The target is an Rrf2 family transcriptional regulator from Gemmatimonadota.

Target sequence: MILSSTAEYALRAILYLAERGANGPVPAAEVSAALKIPPNYLGKILHELARSKILTSSRGKRGGFVLAVKPDRLPLLKVVSLFDDFSQERRCLLGRNRCNDHNPCLVHDRWRDVSEQVTTFFRETTVGDLLKQTPG

Starting minibinder: HHYSADALTKKGFLKTFKKEFGSLSSKKLFGFFEYLVENADKIKDKELAEIVKKNKGKVEEAKRTGDKIEKFFANLDGMSDLLKFAVLHAQ

Here is the predicted structure of the unmutated complex.
């Protein structure tokens, strides 16, 4: 899996907020219901995104979350790196620490090269790019 | 952009996937994946065919609904599986 479940939920939340953001702050409960993410789990994700200045949060009955950065200026990497470690030396294709400097697995070097390309993809793709995609 | 039937062989798939992955274009990568989905019955490598078939339902559902977010995640999941295949079978 390229993304953890948390990073995927974070991206889904960002995309939802980007499409809804013209209507003002979006309550966490609305995002949770729309994406079918447990409310407490989503709340932690949204607050981490706000703490990192990707979202702005507001309190009160009209409160909620809105993007603090324009979608065209928000690389996917900025979102996913909060929840995933993209260090290639610490991630094995099999999801274990069995691949390291002392005991590299058969595909260790190939995975390192691929992981660098994955990181570049997330760095150079923006939320705005995803919103502009249409079904082919 | 369209793809040739050569991309439906294991060797042709690996060559094409490496090219499109290196392009840093999500449109090209997801376009290649969607080509594989559309031609799943013609894929020559059994393991590759199973990977594409596993992901086909999600892609077709996203197309039916027109949901851009679900389409992105269906394509991302499929690309993740193809990436693992490509890494394990790289020449």
């Amino acid at each position: 899996m390229i993304l953890s479940s948390t990073a995927e939920y974070a991206l889904r939340a960002i995309l939802y907020l980007a499409e809804r953001g013209a209507n003002g702050p979006v309550p966490a409960a609305e995002v949770s219901a729309a994406l079918k993410i447990p409310p407490n789990y989503l709340g932690k994700i949204l607050h981490e995104l706000a703490r990192s200045k990707i979202l702005t949060s507001s309190r009160g009955k009209r409160g909620g979350f809105v993007l603090a950065v324009k979608p065209d200026r928000l690389p996917l990497l900025k979102v996913v790196s909060l929840f995933d470690d993209f260090s290639q030396e610490r991630r094995c294709l099999l999801g274990r620490n069995r691949c390291n400097d002392h005991n590299p697995c058969l595909v260790h070097d190939r995975w390192r090269d691929v992981s660098e390309q994955v990181t570049t993809f997330f760095r150079e793709t923006t939320v705005g790019d995803l919103l502009k995609q249409t079904p082919g | 952009h369209h793809y040739s039937a050569d991309a439906l062989t294991k060797k042709g798939f690996l060559k094409t996937f490496k090219k499109e992955f290196g392009s840093l274009s999500s449109k090209k990568l997801f376009g290649f994946f969607e080509y594989l989905v559309e031609n799943a019955d013609k894929i020559k490598d059994k393991e590759l065919a199973e990977i594409v078939k596993k992901n086909k339902g999600k892609v077709e559902e996203a197309k039916r609904t027109g949901d851009k977010i679900e389409k992105f995640f269906a394509n991302l999941d499929g690309m993740s599986d193809l990436l693992k295949f490509a890494v394990l079978h790289a020449q």

Nothing here was measured in the laboratory: all structures and all changes in binding came from computation.

## Mutant 1: L24→Y

Binder L24, in the loop before helix 2, rested against target T120. Predicted affinity was essentially unchanged by L24→Y. The tyrosine kept T120 and also reached target Q117, so there seemed to be room for a ring but little reward for it. The starting sequence remained the best design so far.

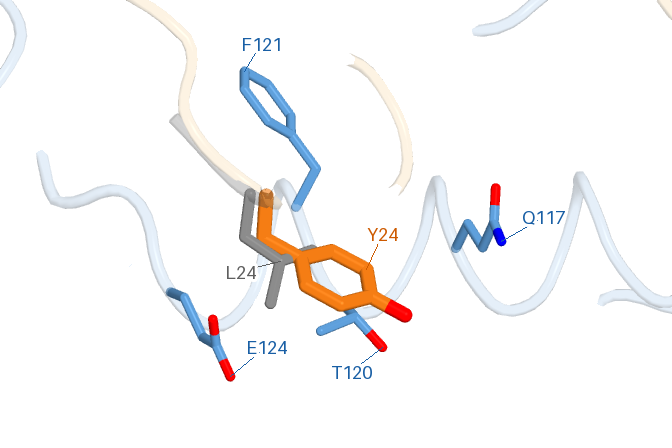
L24→Y near target Q117, T120, F121 and E124, with the old side chain gray, the new one orange and target residues blue. Here and below, any dashes link polar atoms that lie close in one sampled model; the text counts only contacts that most of the models share.

## Mutant 2: F21→L + L24→K + S26→F + I69→V

Binder F21, in helix 1, lay against target V114, Q117 and V118. L24 met target T120, S26 in helix 2 met target F121, and I69 in helix 4 met target L15. Together the mutations were predicted to diminish binding sharply, and the binder could no longer be placed reliably. Smaller hydrophobic side chains, a new charge or added bulk could each have contributed, so none could be singled out. All were dropped.

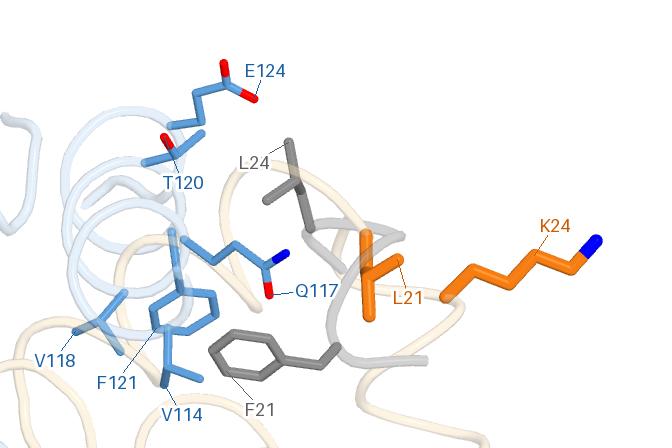
F21→L and L24→K near target V114, Q117, V118 and T120, with the mutant laid onto the earlier pose.

## Mutant 3: S26→A

Binder S26 sat against the ring of target F121. With S26→A, the modelled interaction was about as strong as before. Alanine made the same contact, suggesting that the hydroxyl added little at this stage. Serine stayed.

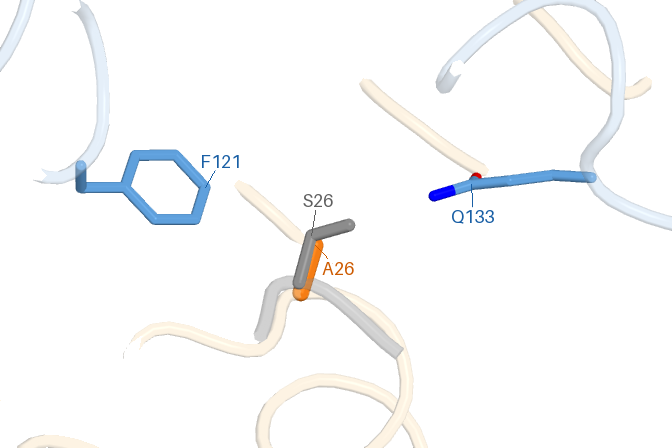
S26→A beside target F121 and Q133.

## Mutant 4: L76→P

Binder L76, within helix 4, leaned on target L3. L76→P scored far below the best design so far and gave no dependable binding pose. Proline lacks the backbone NH that a helix needs, so it probably distorted helix 4 besides removing a hydrophobic contact. Leucine was kept.

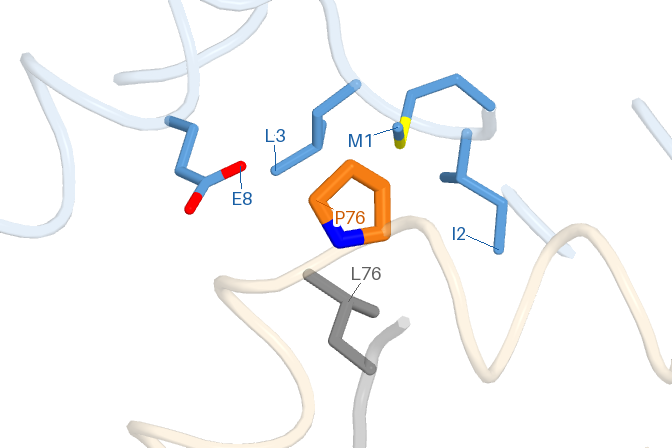
L76→P near target M1, I2, L3 and E8, with the mutant laid onto the earlier pose.

## Mutant 5: E70→R

Binder E70, also in helix 4, formed a salt bridge with target R12. Predicted affinity decreased with E70→R, and the binder's placement became uncertain. The likely cause was that an attractive pair had become two positive charges facing each other. Glutamate stayed.

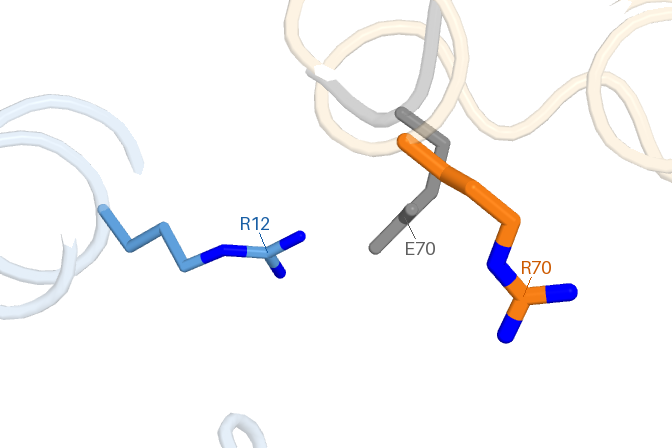
E70→R beside target R12.

## Mutant 6: V87→K

Near the end of helix 4, binder V87 nestled against target V107 and W111. V87→K was expected to hurt binding. The lysine lay along target L93, W111 and V114, and binder K68 gained a salt bridge to target E19. That gain apparently did not repay the cost of putting a charge in a hydrophobic patch, and valine was retained.

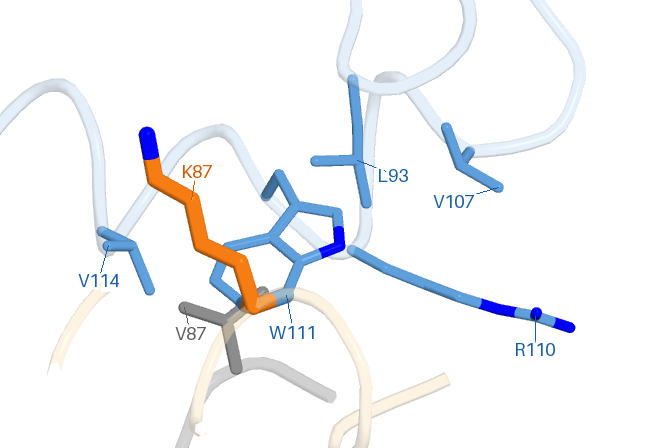
V87→K among target L93, V107, R110, W111 and V114.

## Mutant 7: S26→D

S26→D altered the binder serine that faced target F121. The modelled interaction got much weaker, with no trustworthy pose. Since alanine had been tolerated, losing the hydroxyl was an unlikely explanation. More probably, a carboxylate paid heavily for shedding water beside an aromatic ring. The mutation was discarded.

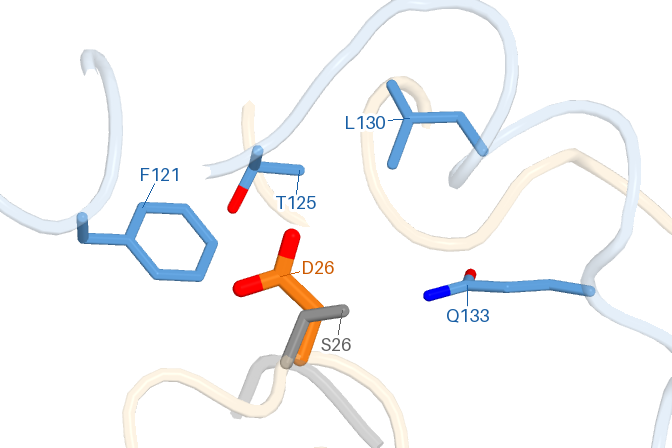
S26→D near target F121, T125, L130 and Q133, with the mutant laid onto the earlier pose.

## Mutant 8: F21→W

Binder F21 covered target V114, Q117 and V118. F21→W was predicted to leave binding much as it was. Tryptophan kept Q117 and V118 and added a hydrogen bond to Q117, but lost V114. The gain and loss may have cancelled, and phenylalanine stayed.

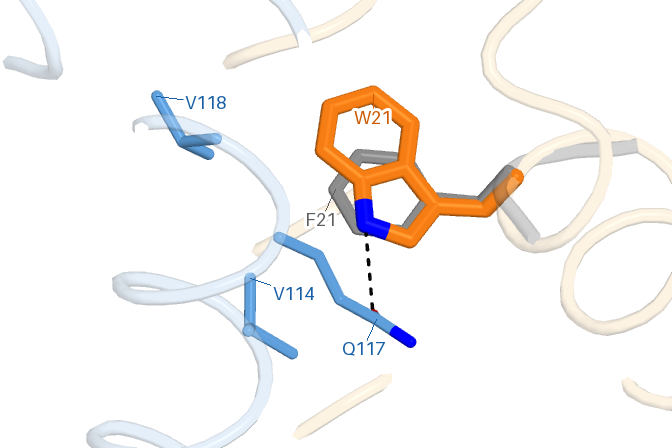
F21→W against target V114, Q117 and V118.

## Mutant 9: L24→A

L24→A shortened the binder loop residue that rested on target T120. Predicted affinity decreased steeply, and no reliable pose emerged. Given that tyrosine had been accepted, this version of the binder seemed to depend on a side chain long enough to reach T120. The mutant was set aside.

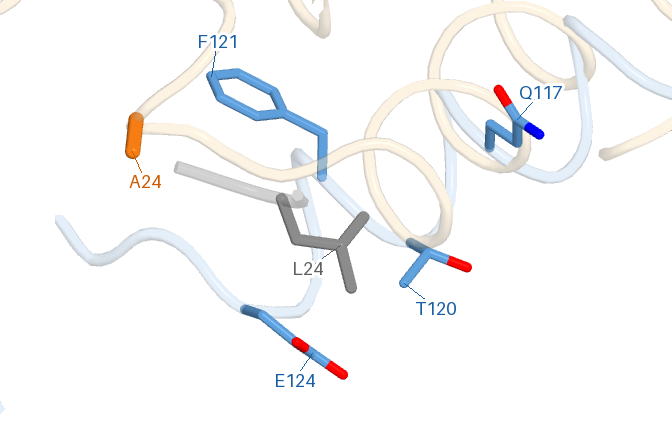
L24→A near target Q117, T120, F121 and E124, with the mutant laid onto the earlier pose.

## Mutant 10: F30→L

Binder F30, in helix 2, only grazed target Q133. F30→L scored level with the best design so far. Leucine made no lasting target contact, but there had apparently been little to lose. F30 remained.

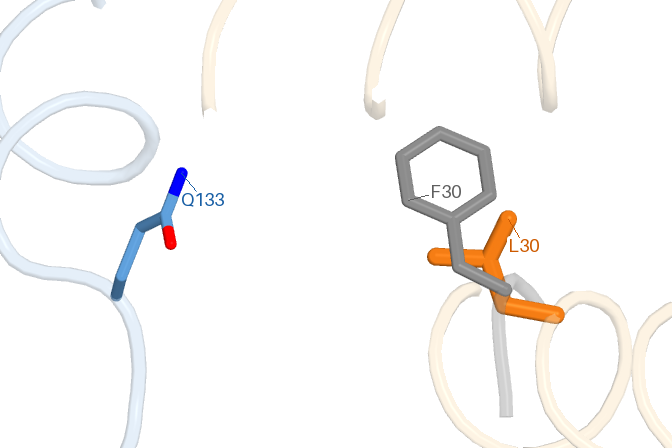
F30→L near target Q133.

## Mutant 11: D77→Y

Binder D77, in helix 4, sat close to target E8, another negative charge. D77→Y was predicted to boost binding. The tyrosine lay against target M1 and E8 and formed a hydrogen bond with E8, although binder F73 lost target L15 and binder L76 lost target L3. Replacing repulsion with a neutral hydrogen-bond donor probably outweighed those losses. This became the best design so far.

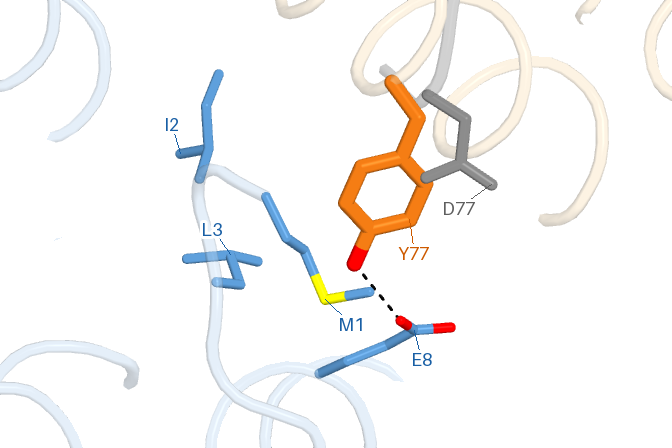
D77→Y beside target M1, I2, L3 and E8.

## Mutant 12: K44→E

Binder K44 lay in a loop and had no persistent contact with the target. With K44→E, the modelled interaction got weaker. Glutamate made no lasting contact either, so the interface did not explain the result. An effect on the binder's fold or overall charge was possible. Lysine was kept.

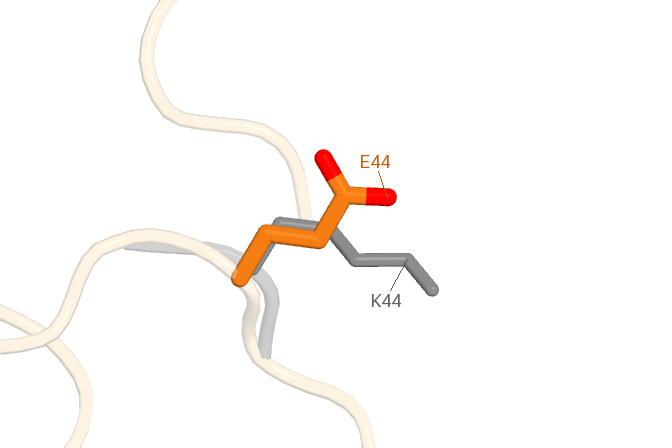
K44→E, with the earlier binder laid onto the new pose and no target residue near enough to draw.

## Mutant 13: L24→A + K71→Y + A86→M + A90→E

Binder L24 now only brushed target Q117, T120 and E124. In helix 4, K71 skimmed target T134, P135 and G136, while A86 had no stable contact. In the closing loop, A90 touched target R110 and hydrogen-bonded to it through the backbone. The combination was expected to help binding, and it became the best design so far.

Y71 settled on target Q133 and P135. A24 lightly touched target T120, F121 and E124, M86 grazed target V114, and E90 kept the backbone bond to R110. Elsewhere, binder K63, K68 and F72 gained contacts with target P135, L131 and L76, respectively. A firmer hold on the target's C-terminal end was a plausible reason, but no single mutation could be credited. L24→A, so costly alone, may have been tolerated because the leucine was already contributing little, or because the other mutations compensated.

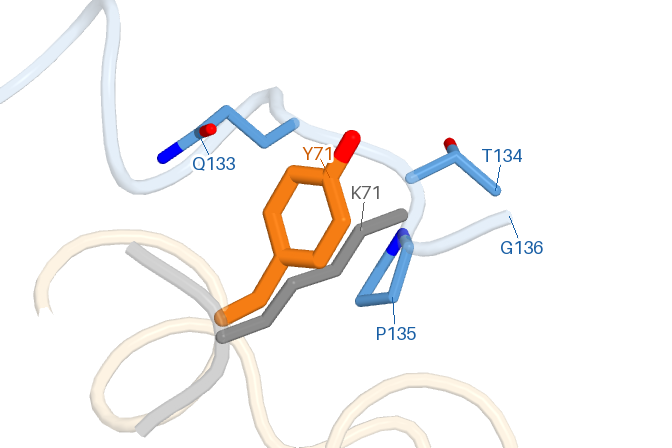
K71→Y beside target Q133, T134, P135 and G136.

## Mutant 14: M86→F

Binder M86 made only glancing contact with target V114. Predicted affinity held steady with M86→F. The ring found no lasting partner on the target, suggesting that this position was peripheral. Methionine stayed.

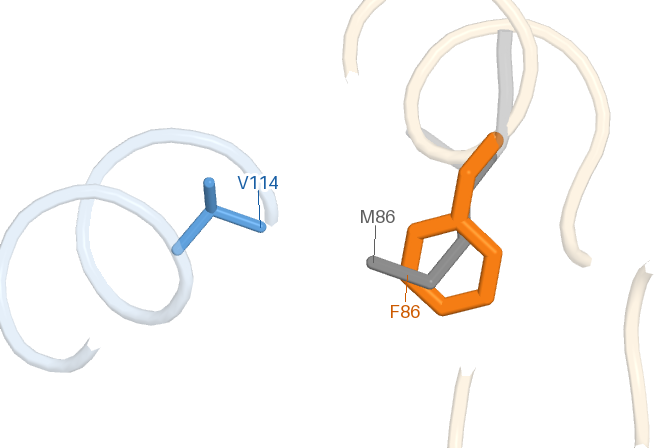
M86→F near target V114.

## Mutant 15: E34→A

Binder E34, in helix 2, just reached target G136. E34→A was expected neither to help nor to hurt. Alanine lost that contact, which had probably been too faint to matter. Glutamate was retained.

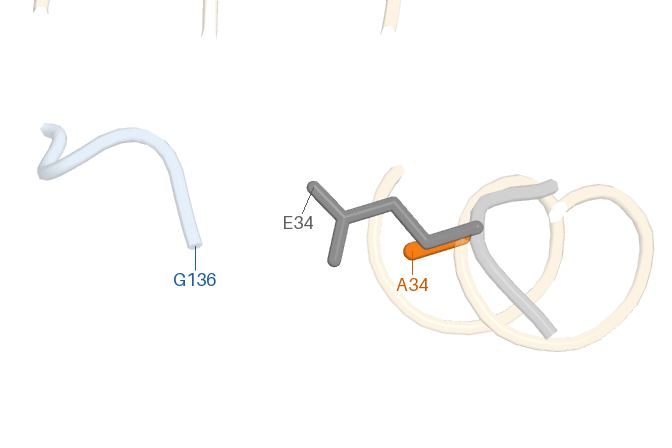
E34→A near target G136.

## Mutant 16: V87→L

Binder V87 now sat among target L93, V107, R110, W111 and V114, with a backbone hydrogen bond to R110. V87→L scored about even with the best design so far. Leucine kept its packing with L93, R110 and V114. Binder L88 shifted from target L93 to L94, and binder E90 traded its backbone bond to R110 for a salt bridge. The patch seemed to accommodate another aliphatic residue more readily than it had lysine. Valine stayed.

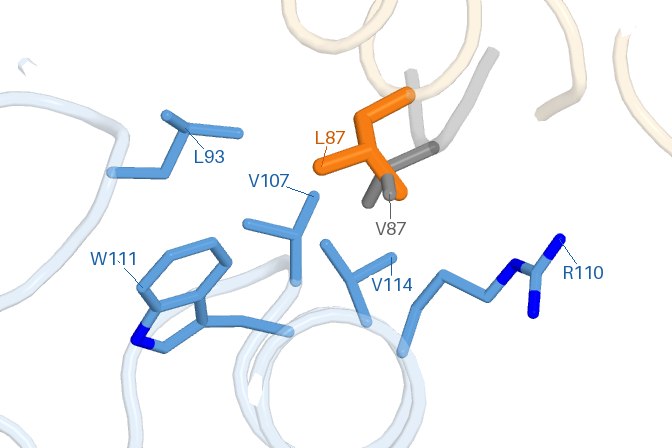
V87→L among target L93, V107, R110, W111 and V114.

## Mutant 17: G78→L

Binder G78, in the middle of helix 4, made no sustained contact with the target. G78→L was predicted to boost binding greatly and became the best design so far. Leucine had no sustained contact either, so direct packing did not explain the gain. Elsewhere, binder F21 lost target V114 but gained a backbone hydrogen bond to target Q117, A24 settled against target E124, and S26 hydrogen-bonded to target Q133. Leucine favors a helix far more than glycine does, so it may have steadied helix 4 or its packing within the binder.

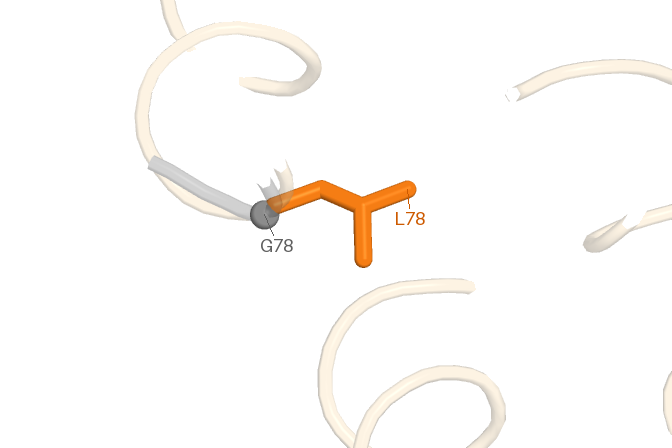
G78→L, with no target residue near enough to draw.

## Mutant 18: F72→V

Binder F72, in helix 4, touched target L11, L76, F121 and L130. The modelled interaction was little changed by F72→V. Valine kept only L130. Binder F21, F30 and S80 picked up target F121, L130 and M1, respectively, while F30 left F121, and F21 and E34 lost their hydrogen bonds to target Q117 and G136. Repacking by neighbors may have offset the missing ring. Phenylalanine was kept.

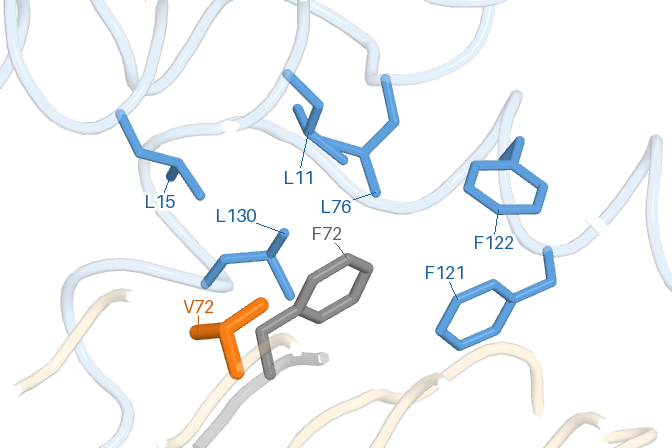
F72→V among target L11, L15, L76, F121, F122 and L130.

## What this target wants from a binder

The best design overall was mutant 17, carrying L24→A + K71→Y + D77→Y + G78→L + A86→M + A90→E. It had a confidently modelled interface and was predicted to bind far better than the starting design.

Final sequence: HHYSADALTKKGFLKTFKKEFGSASSKKLFGFFEYLVENADKIKDKELAEIVKKNKGKVEEAKRTGDKIEYFFANLYLMSDLLKFMVLHEQ

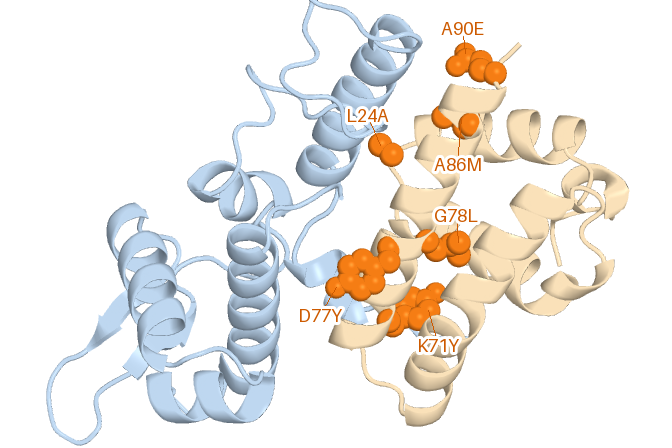
The final complex, with the target pale blue, the binder pale orange and side chains that differ from the start shown as orange spheres.

The predictions favored a largely hydrophobic face on binder helix 4. I69, F72, F73 and L76 covered target I2, L3, L11, L15, Y16 and their neighbors, although position 72 also accepted valine. Further along, L83 met target V114, and position 87 suited valine or leucine near target L93 and R110. Binder L29, F30 and M79 gathered around target F121, where a small, uncharged residue suited binder position 26. Either phenylalanine or tryptophan served at position 21, against target Q117 and V118.

At the charged sites, the predictions favored an acid at binder position 70 facing target R12, and tyrosine over aspartate at 77 facing target E8. Y71 on target P135 and E90 by target R110 belonged to a favorable combination but were never tested alone. Leucine was strongly preferred to glycine at 78, apparently through the binder's own structure.

The changes to avoid, by these predictions, were proline within helix 4, like charges facing each other, and a charge at binder position 26 or 87. Shortening position 24 depended on context, and the charge reversal at 44 showed that even residues away from the interface could carry a cost.